# A minibinder against an Elp3/MiaA/NifB-like radical SAM protein

The surface covered by this binder combined helices bearing hydrophobic and charged side chains with a neighbouring stretch of loops. It belonged to an Elp3/MiaA/NifB-like radical SAM core domain-containing protein, and the binder was a helical design of 89 residues.

Target sequence: MDRYSIIENKNKREIVLLKSFPCIWGKCSFCDYILDNSNSEEEINRLNFEVLENITGKYKVLEVINSGSCFELPLKTLEKIKEIIKEKNIEKLFLESHWCYRKRLKDMRDFFGIPIIFKIGVETFDYNFRNVILNKNARFTTPEEVKEYFESTCLMVGIKGQTKEMIDKDIEIVSNHFSHATINVFTENSTKLERDEELIEWFKQKYSYLAENPNIEILFNNTDFGVGD

Starting binder: SYLTKMAAMGMPSVLFWFAIQLLVFIDEAEENGDKELYNLAKYQLDRIMNGDPISEEEKRIMQEAYNELVEIGDPEKYVEYTREVVKRL

A model of the two together, with the target as the first chain:
């Protein structure tokens, strides 16, 4: 599994996929398990240290993802990232976090001491679809609530049950309220969620112009990183 | 900040994880006006941040809480369960 890559199209940066403790809110999509105590943490940190050795500082911008929230990374991993930031002259981070940690983002900013773009997986601003259909447990109701804490949002497009109107609203919100956004075109996984091919084709046709927006990154083919081509 | 202090202390991973959860619980309790949970969670967080001794039994309870919270998957039951865990400590 590739855990290091470079994003060169928009917002050029190095990106790493690290291992962490399980996400606390809701069930993990891949549900492999409950992490063991010290042995699991030692193995997590060993893997993460190997991955982090690939960072060169080429673009002075680093994105760290861990299929969850950055607060679920082990402390030793967080400390290693901080060392790399200094050693490689990293000037900006992209990190991910669930809504539940929103009031703790300031502690993470202070710990790293450089600008951070915090990304939240909203998936959609439609409350019922997000919290009932997707079971995200993210109980914000307005874009303004999210904007208070997060610079970036991650949308999901192409799930059966979404509507064109829902997607239009989501795109309008991220285009007008946020400085960065990722749009992930849904790839089927182990869940019951089904891909809506007709809706995806409509999205591609209507929103092809977003390719020219430097602040919106569209992920047409989700990979192990959650980063598309 | 809390993360900077935790790092300076060389905090063991189970305590680090639990302290992060206590912070989340404190924030939720404050937002919901739940003074009892706030005070209980704050007390335990202060013990951890002060470096007070944490017994092997307390560590086991914290690990059990982590494992069960991961399995629950229901936010409302998460708050209720956390209140019970903090009372046990």
């Amino acid at each position: 599994m590739d855990r290091y890559s470079i994003i060169e199209n928009k917002n050029k940066r190095e990106i790493v996929l690290l291992k962490s403790f399980p996400c606390i809110w809701g069930k993990c999509s891949f549900c492999d398990y409950i992490l063991d105590n010290s042995n699991s943490e030692e193995e997590i940190n060993r893997l993460n240290f190997e991955v982090l050795e690939n960072i060169t500082g080429k673009y002075k911008v680093l994105e760290v993802i861990n299929s969850g929230s950055c607060f679920e990374l082990p402390l030793k991993t967080l400390e290693k990232i901080k060392e790399i930031i200094k050693e490689k002259n990293i000037e900006k981070l992209f990190l991910e976090s669930h809504w539940c940690y929103r009031k703790r983002l300031k502690d993470m900013r202070d710990f790293f001491g450089i600008p951070i773009i915090f990304k939240i997986g909203v998936e959609t601003f439609d409350y019922n679809f997000r919290n009932v259909i997707l079971n995200k447990n993210a109980r914000f109701t307005t874009p303004e609530e999210v904007k208070e804490y997060f610079e970036s949002t991650c949308l999901m497009v192409g799930i059966k049950g979404q509507t064109k109107e829902m997607i239009d609203k989501d795109i309008e919100i991220v285009s007008n309220h946020f400085s960065h956004a990722t749009i992930n075109v849904f790839t089927e996984n182990s869940t019951k969620l089904e891909r809506d091919e007709e809706l995806i084709e409509w999205f591609k046709q209507k929103y092809s112009y977003l390719a020219e927006n430097p602040n919106i990154e569209i992920l047409f083919n989700n990979t192990d990183f959650g980063v598309g081509d | 900040s809390y993360l900077t202090k935790m790092a300076a202390m060389g905090m063991p991973s189970v305590l680090f994880w639990f302290a992060i959860q206590l912070l989340v619980f404190i924030d939720e309790a404050e937002e919901n006006g739940d003074k009892e949970l706030y005070n209980l969670a704050k007390y335990q967080l202060d013990r951890i941040m002060n470096g007070d001794p944490i017994s092997e039994e307390e560590k086991r309870i914290m690990q059990e809480a982590y494992n069960e919270l991961v399995e629950i998957g229901d936010p409302e039951k998460y708050v209720e369960y956390t209140r019970e865990v903090v009372k046990r400590l």

None of these binders was made or assayed, so all structures and effects on binding are predictions. Each trial put one substitution into the incumbent, the best design up to that point, and was judged against it.

## The helical face and the rim of the site

The first trial, L23Y in binder helix 2, was predicted to be deleterious. Leucine had rested against target Arg104, and tyrosine did too, but binder Ser1 and Thr4 each lost a hydrogen bond to target Asp110. A few contacts formed elsewhere, so the larger ring may have shifted how the binder sat.

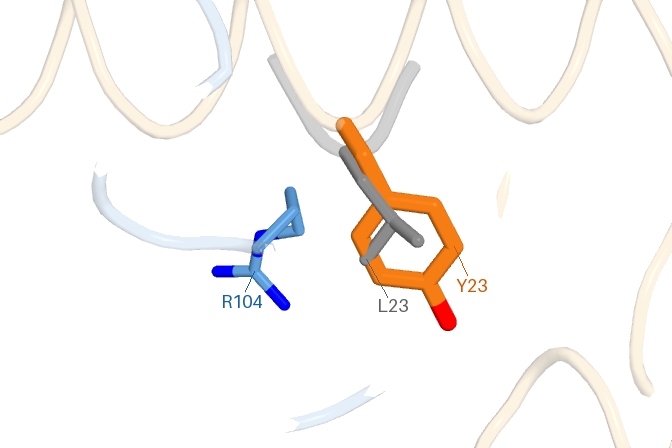
L23Y beside target Arg104, with the old side chain in gray, the new one in orange and the target in blue. Throughout, dashed lines are the polar contacts of just the one model drawn; the text goes by what most predictions agree on, which may be fewer bonds.

E71L, in helix 4, was predicted to be neutral. The glutamate had no consistent partner in this design, and leucine only grazed target Lys27, probably burying too little surface to matter.

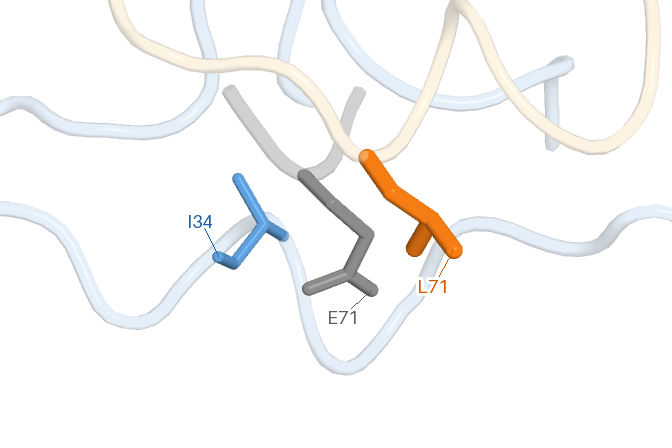
E71L shown with target Ile34.

In helix 1, A7V also came out neutral in the prediction. Alanine touched target Glu79, while valine reached target Phe111 as well, with no evident advantage.

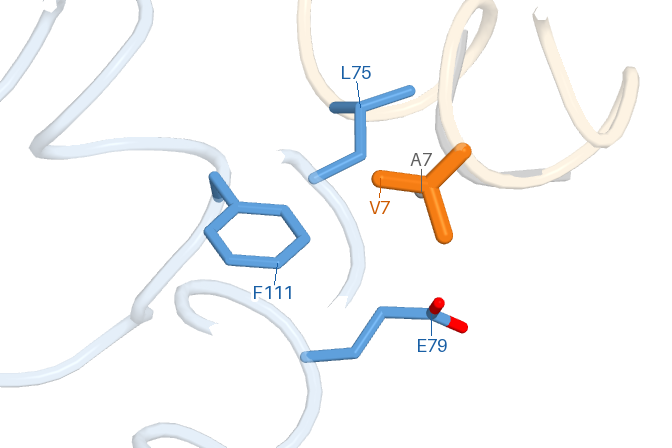
A7V with target Leu75, Glu79 and Phe111.

At the same position, A7F was predicted to be deleterious. The ring kept the contact with target Glu79 and added Leu75 and Phe111. Since valine had been tolerated, the likely explanation was limited room: a side chain can touch more of the target and still fit less well.

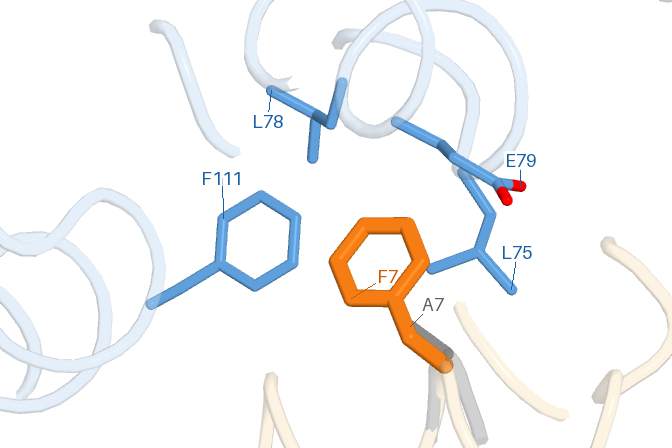
A7F among target Leu75, Leu78, Glu79 and Phe111.

The prediction for L23E was deleterious. Glutamate kept leucine's contact with target Arg104 and added a salt bridge to it, but also brought its negative charge close to target Asp107. That repulsion, together with the cost of stripping water from a carboxylate, may have outweighed the new pairing. The starting design remained the incumbent.

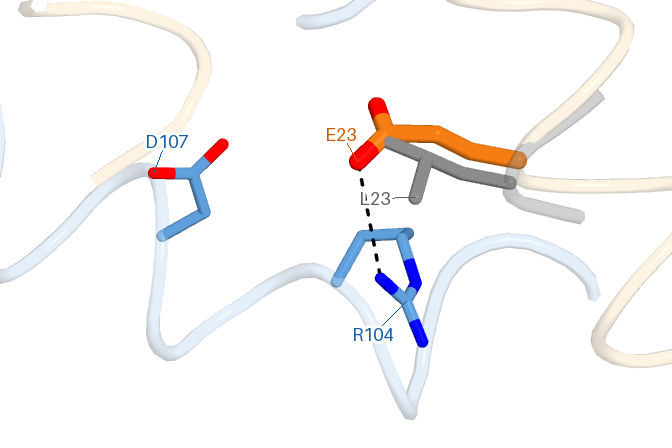
L23E with target Arg104 and Asp107.

## The target loop from Phe21 to Lys27

Y66L, in binder helix 4, was predicted to be beneficial and was carried forward. Tyrosine had lain against target Phe21 and Pro22, whereas leucine made no lasting contact with the target. Binder Trp17 now met those two residues, and binder Val70 gained a backbone hydrogen bond to target Lys27, although binder Ser1 and Thr4 each lost a hydrogen bond to target Asp110. The benefit was plausibly indirect, with the smaller side chain letting other parts of the binder settle against the loop.

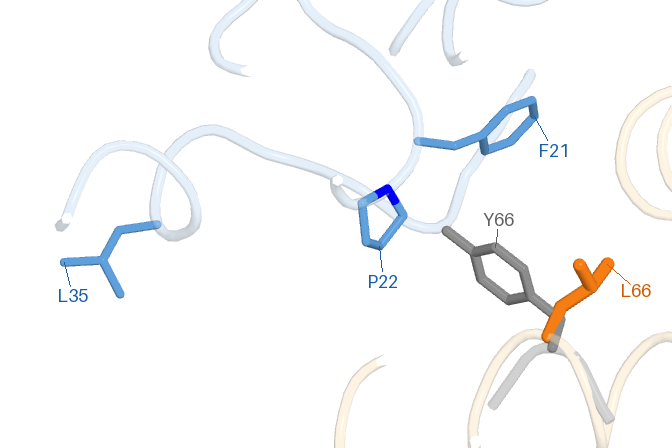
Y66L with target Phe21, Pro22 and Leu35.

On this new incumbent, Q21F in helix 2 was predicted to be neutral. Glutamine and phenylalanine both leaned on target Ile24. The hydrogen bonds to target Asp110 returned and binder Leu3 lost touch with target Asp107, with no net gain.

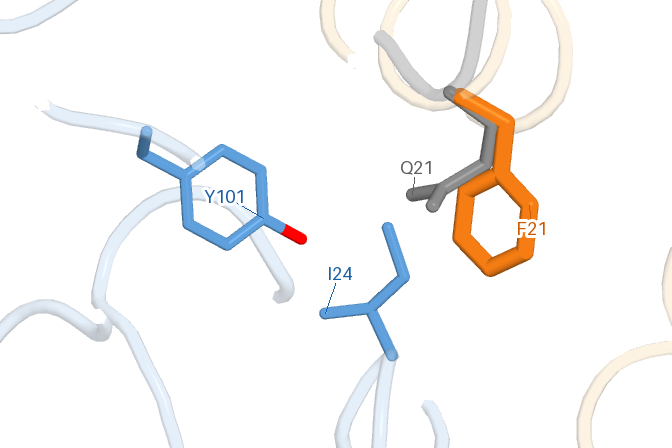
Q21F with target Ile24 and Tyr101.

A turn earlier in that helix, W17R was predicted to be beneficial, making W17R/Y66L the incumbent. Tryptophan had covered target Phe21 and Pro22, while arginine kept only Phe21 and formed no salt bridge. Binder Ile20 gained contact with target Phe71, and the backbone bond from binder Val70 to target Lys27 disappeared. Arginine can lie along an aromatic ring while keeping its charge in water, which may have suited this spot, but the contacts did not fully explain the gain.

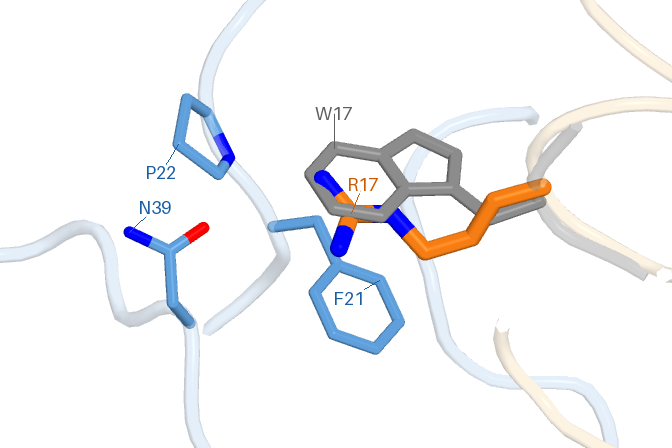
W17R with target Phe21, Pro22 and Asn39.

## The target's basic patch

D27W, farther along binder helix 2, was predicted to be deleterious. Aspartate had touched target Lys103 and formed a salt bridge with target Arg104. Tryptophan lay against target Arg102 and Lys103 without that bridge, and binder Val24 lost its contacts with target Ile24 and Cys100. Either the missing charge or the added bulk could have been responsible.

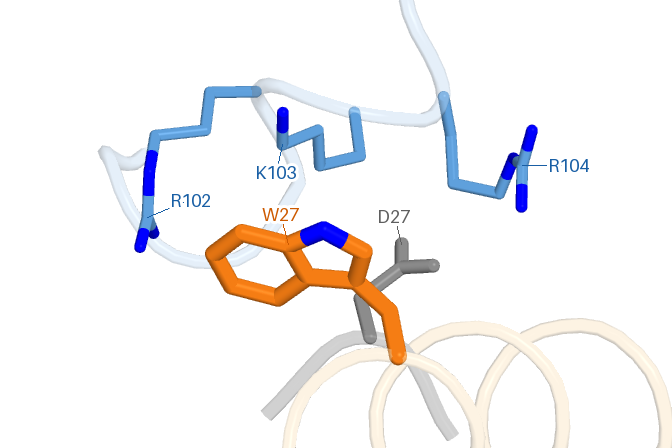
D27W with target Arg102, Lys103 and Arg104.

For E31D, one turn on, the predicted effect was neutral. Glutamate paired with target Arg102, and the shorter aspartate paired with both Arg102 and Lys103. Salt bridges at the edge of an interface compete with water, which may be why the extra one brought no advantage.

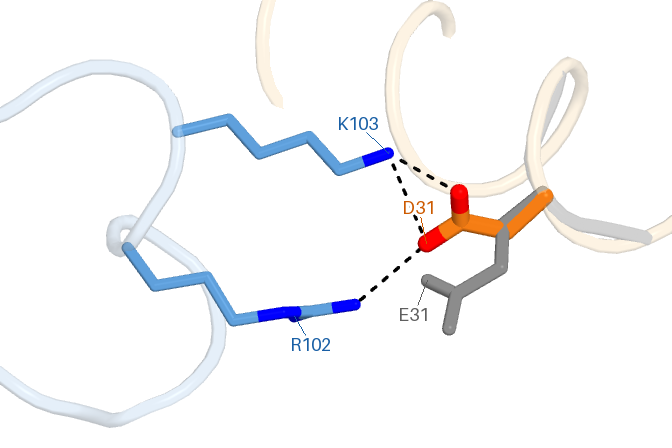
E31D with target Arg102 and Lys103.

## The hydrophobic surface around target Phe71 and Phe111

A7S was predicted to be neutral. Serine preserved alanine's contact with target Glu79 and added a hydrogen bond to it. Taken with the valine and phenylalanine trials, this suggested that size mattered more than polarity at binder position 7.

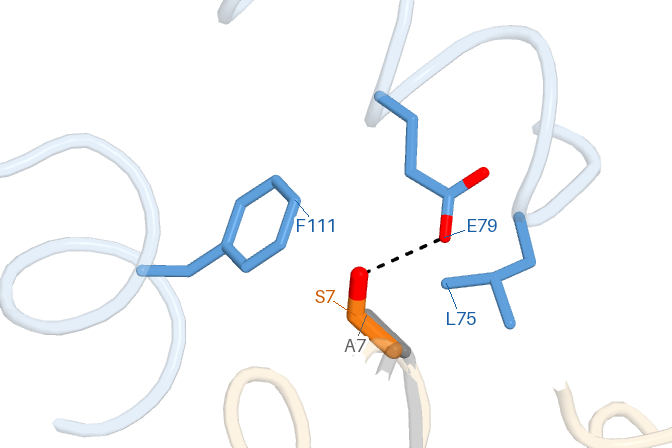
A7S with target Leu75, Glu79 and Phe111.

Also in helix 1, L3R was predicted to be strongly deleterious. Leucine had nestled against target Asp107, Met108 and Phe111. Arginine kept these neighbours, reached target Phe71, and made both a salt bridge and a backbone hydrogen bond to Asp107. Meanwhile binder Ile20 parted from target Phe71, and binder Glu71 lost the salt bridge it made to target Lys27 in the incumbent. Placing a charge in such hydrophobic surroundings probably cost far more than the new bonds returned.

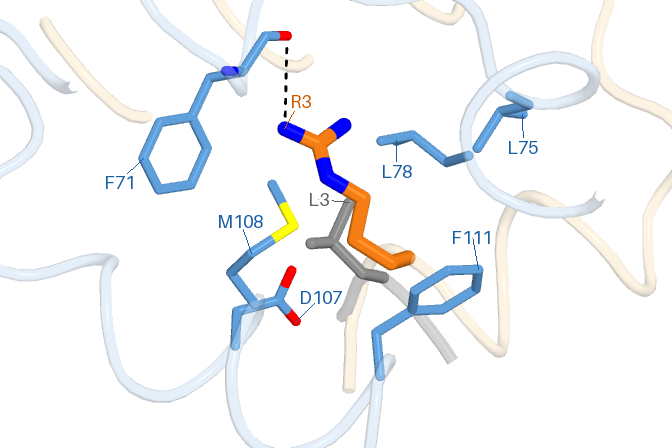
L3R among target Phe71, Leu75, Leu78, Asp107, Met108 and Phe111.

I20M, in helix 2, gave a neutral prediction. Methionine sat against target Phe71 and Tyr101 just as isoleucine had, so this aromatic surface appeared to accept either hydrophobic side chain. Additions elsewhere, including a hydrogen bond from binder Arg17 to target Asn39, made no evident difference.

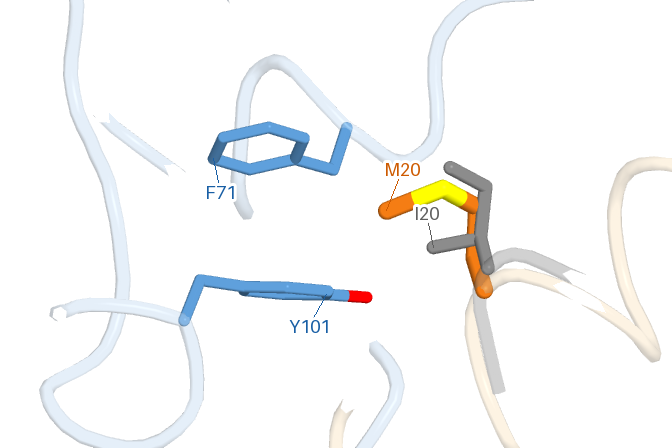
I20M with target Phe71 and Tyr101.

## The flank and end of binder helix 2

Q21I was predicted to be neutral. Isoleucine met target Ile24 as glutamine had, and binder Tyr78 gained a contact with the same residue. As with phenylalanine earlier, a more hydrophobic side chain at binder position 21 offered no advantage.

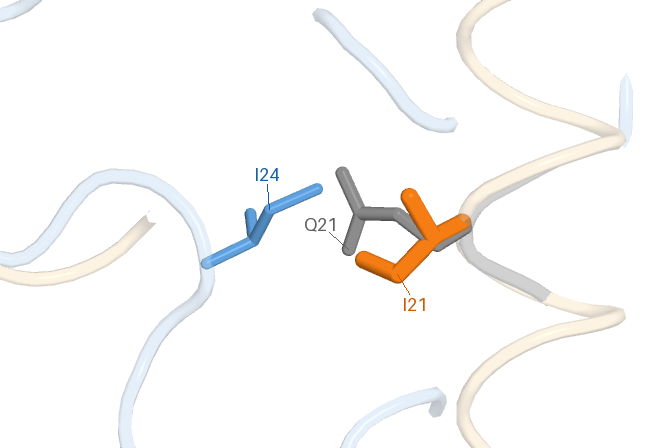
Q21I beside target Ile24.

The computed effect of E31L was neutral too. Leucine gave up the salt bridge to target Arg102 and merely brushed that residue. Neither adding nor removing charge pairs had changed the outcome, suggesting that binder position 31 contributed little.

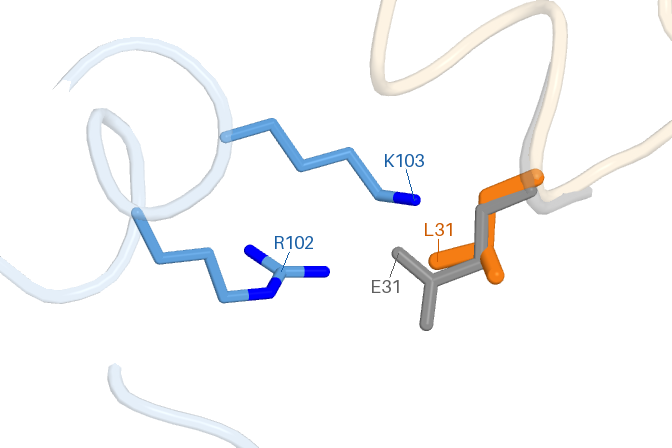
E31L with target Arg102 and Lys103.

## The interface as a whole

The best design in the series was W17R/Y66L, whose two substitutions together were predicted to be strongly beneficial relative to the start.

Final binder: SYLTKMAAMGMPSVLFRFAIQLLVFIDEAEENGDKELYNLAKYQLDRIMNGDPISEEEKRIMQEALNELVEIGDPEKYVEYTREVVKRL

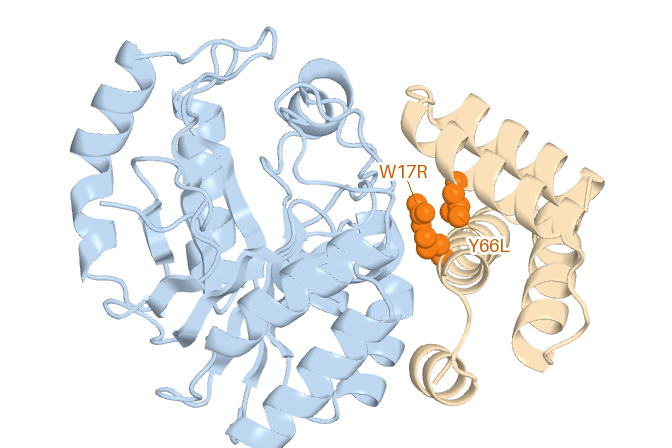
The final complex, with the target in pale blue, the binder in pale orange and the W17R/Y66L side chains as orange spheres.

In this model, binder helices 1 and 2 lay across the target's helical face. Binder Leu3 met target Met108 and Phe111, binder Phe16 met target Leu75, and binder Ile20 and Val24 gathered around target Tyr101. On the loop side, binder Val70, Pro75 and Tyr78 covered target Pro22 and Trp25. Of these binder positions only 3 and 20 were varied, so the case for the others rested on modelled contacts alone.

The predictions favored a binder with hydrophobic side chains of moderate size against the helical face: leucine at positions 3 and 23, and isoleucine or methionine at 20. They favored aspartate at 27, paired with target Arg104, and a small residue at 7. Near target Phe21 and Pro22, they preferred leucine to tyrosine at binder position 66 and, with that leucine present, arginine to tryptophan at 17. Binder positions 21, 31 and 71 tolerated what was tried. The predictions argued against large aromatics at 7, 23 and 27, glutamate at 23 and, above all, arginine at 3, even where a new charge found a salt-bridge partner.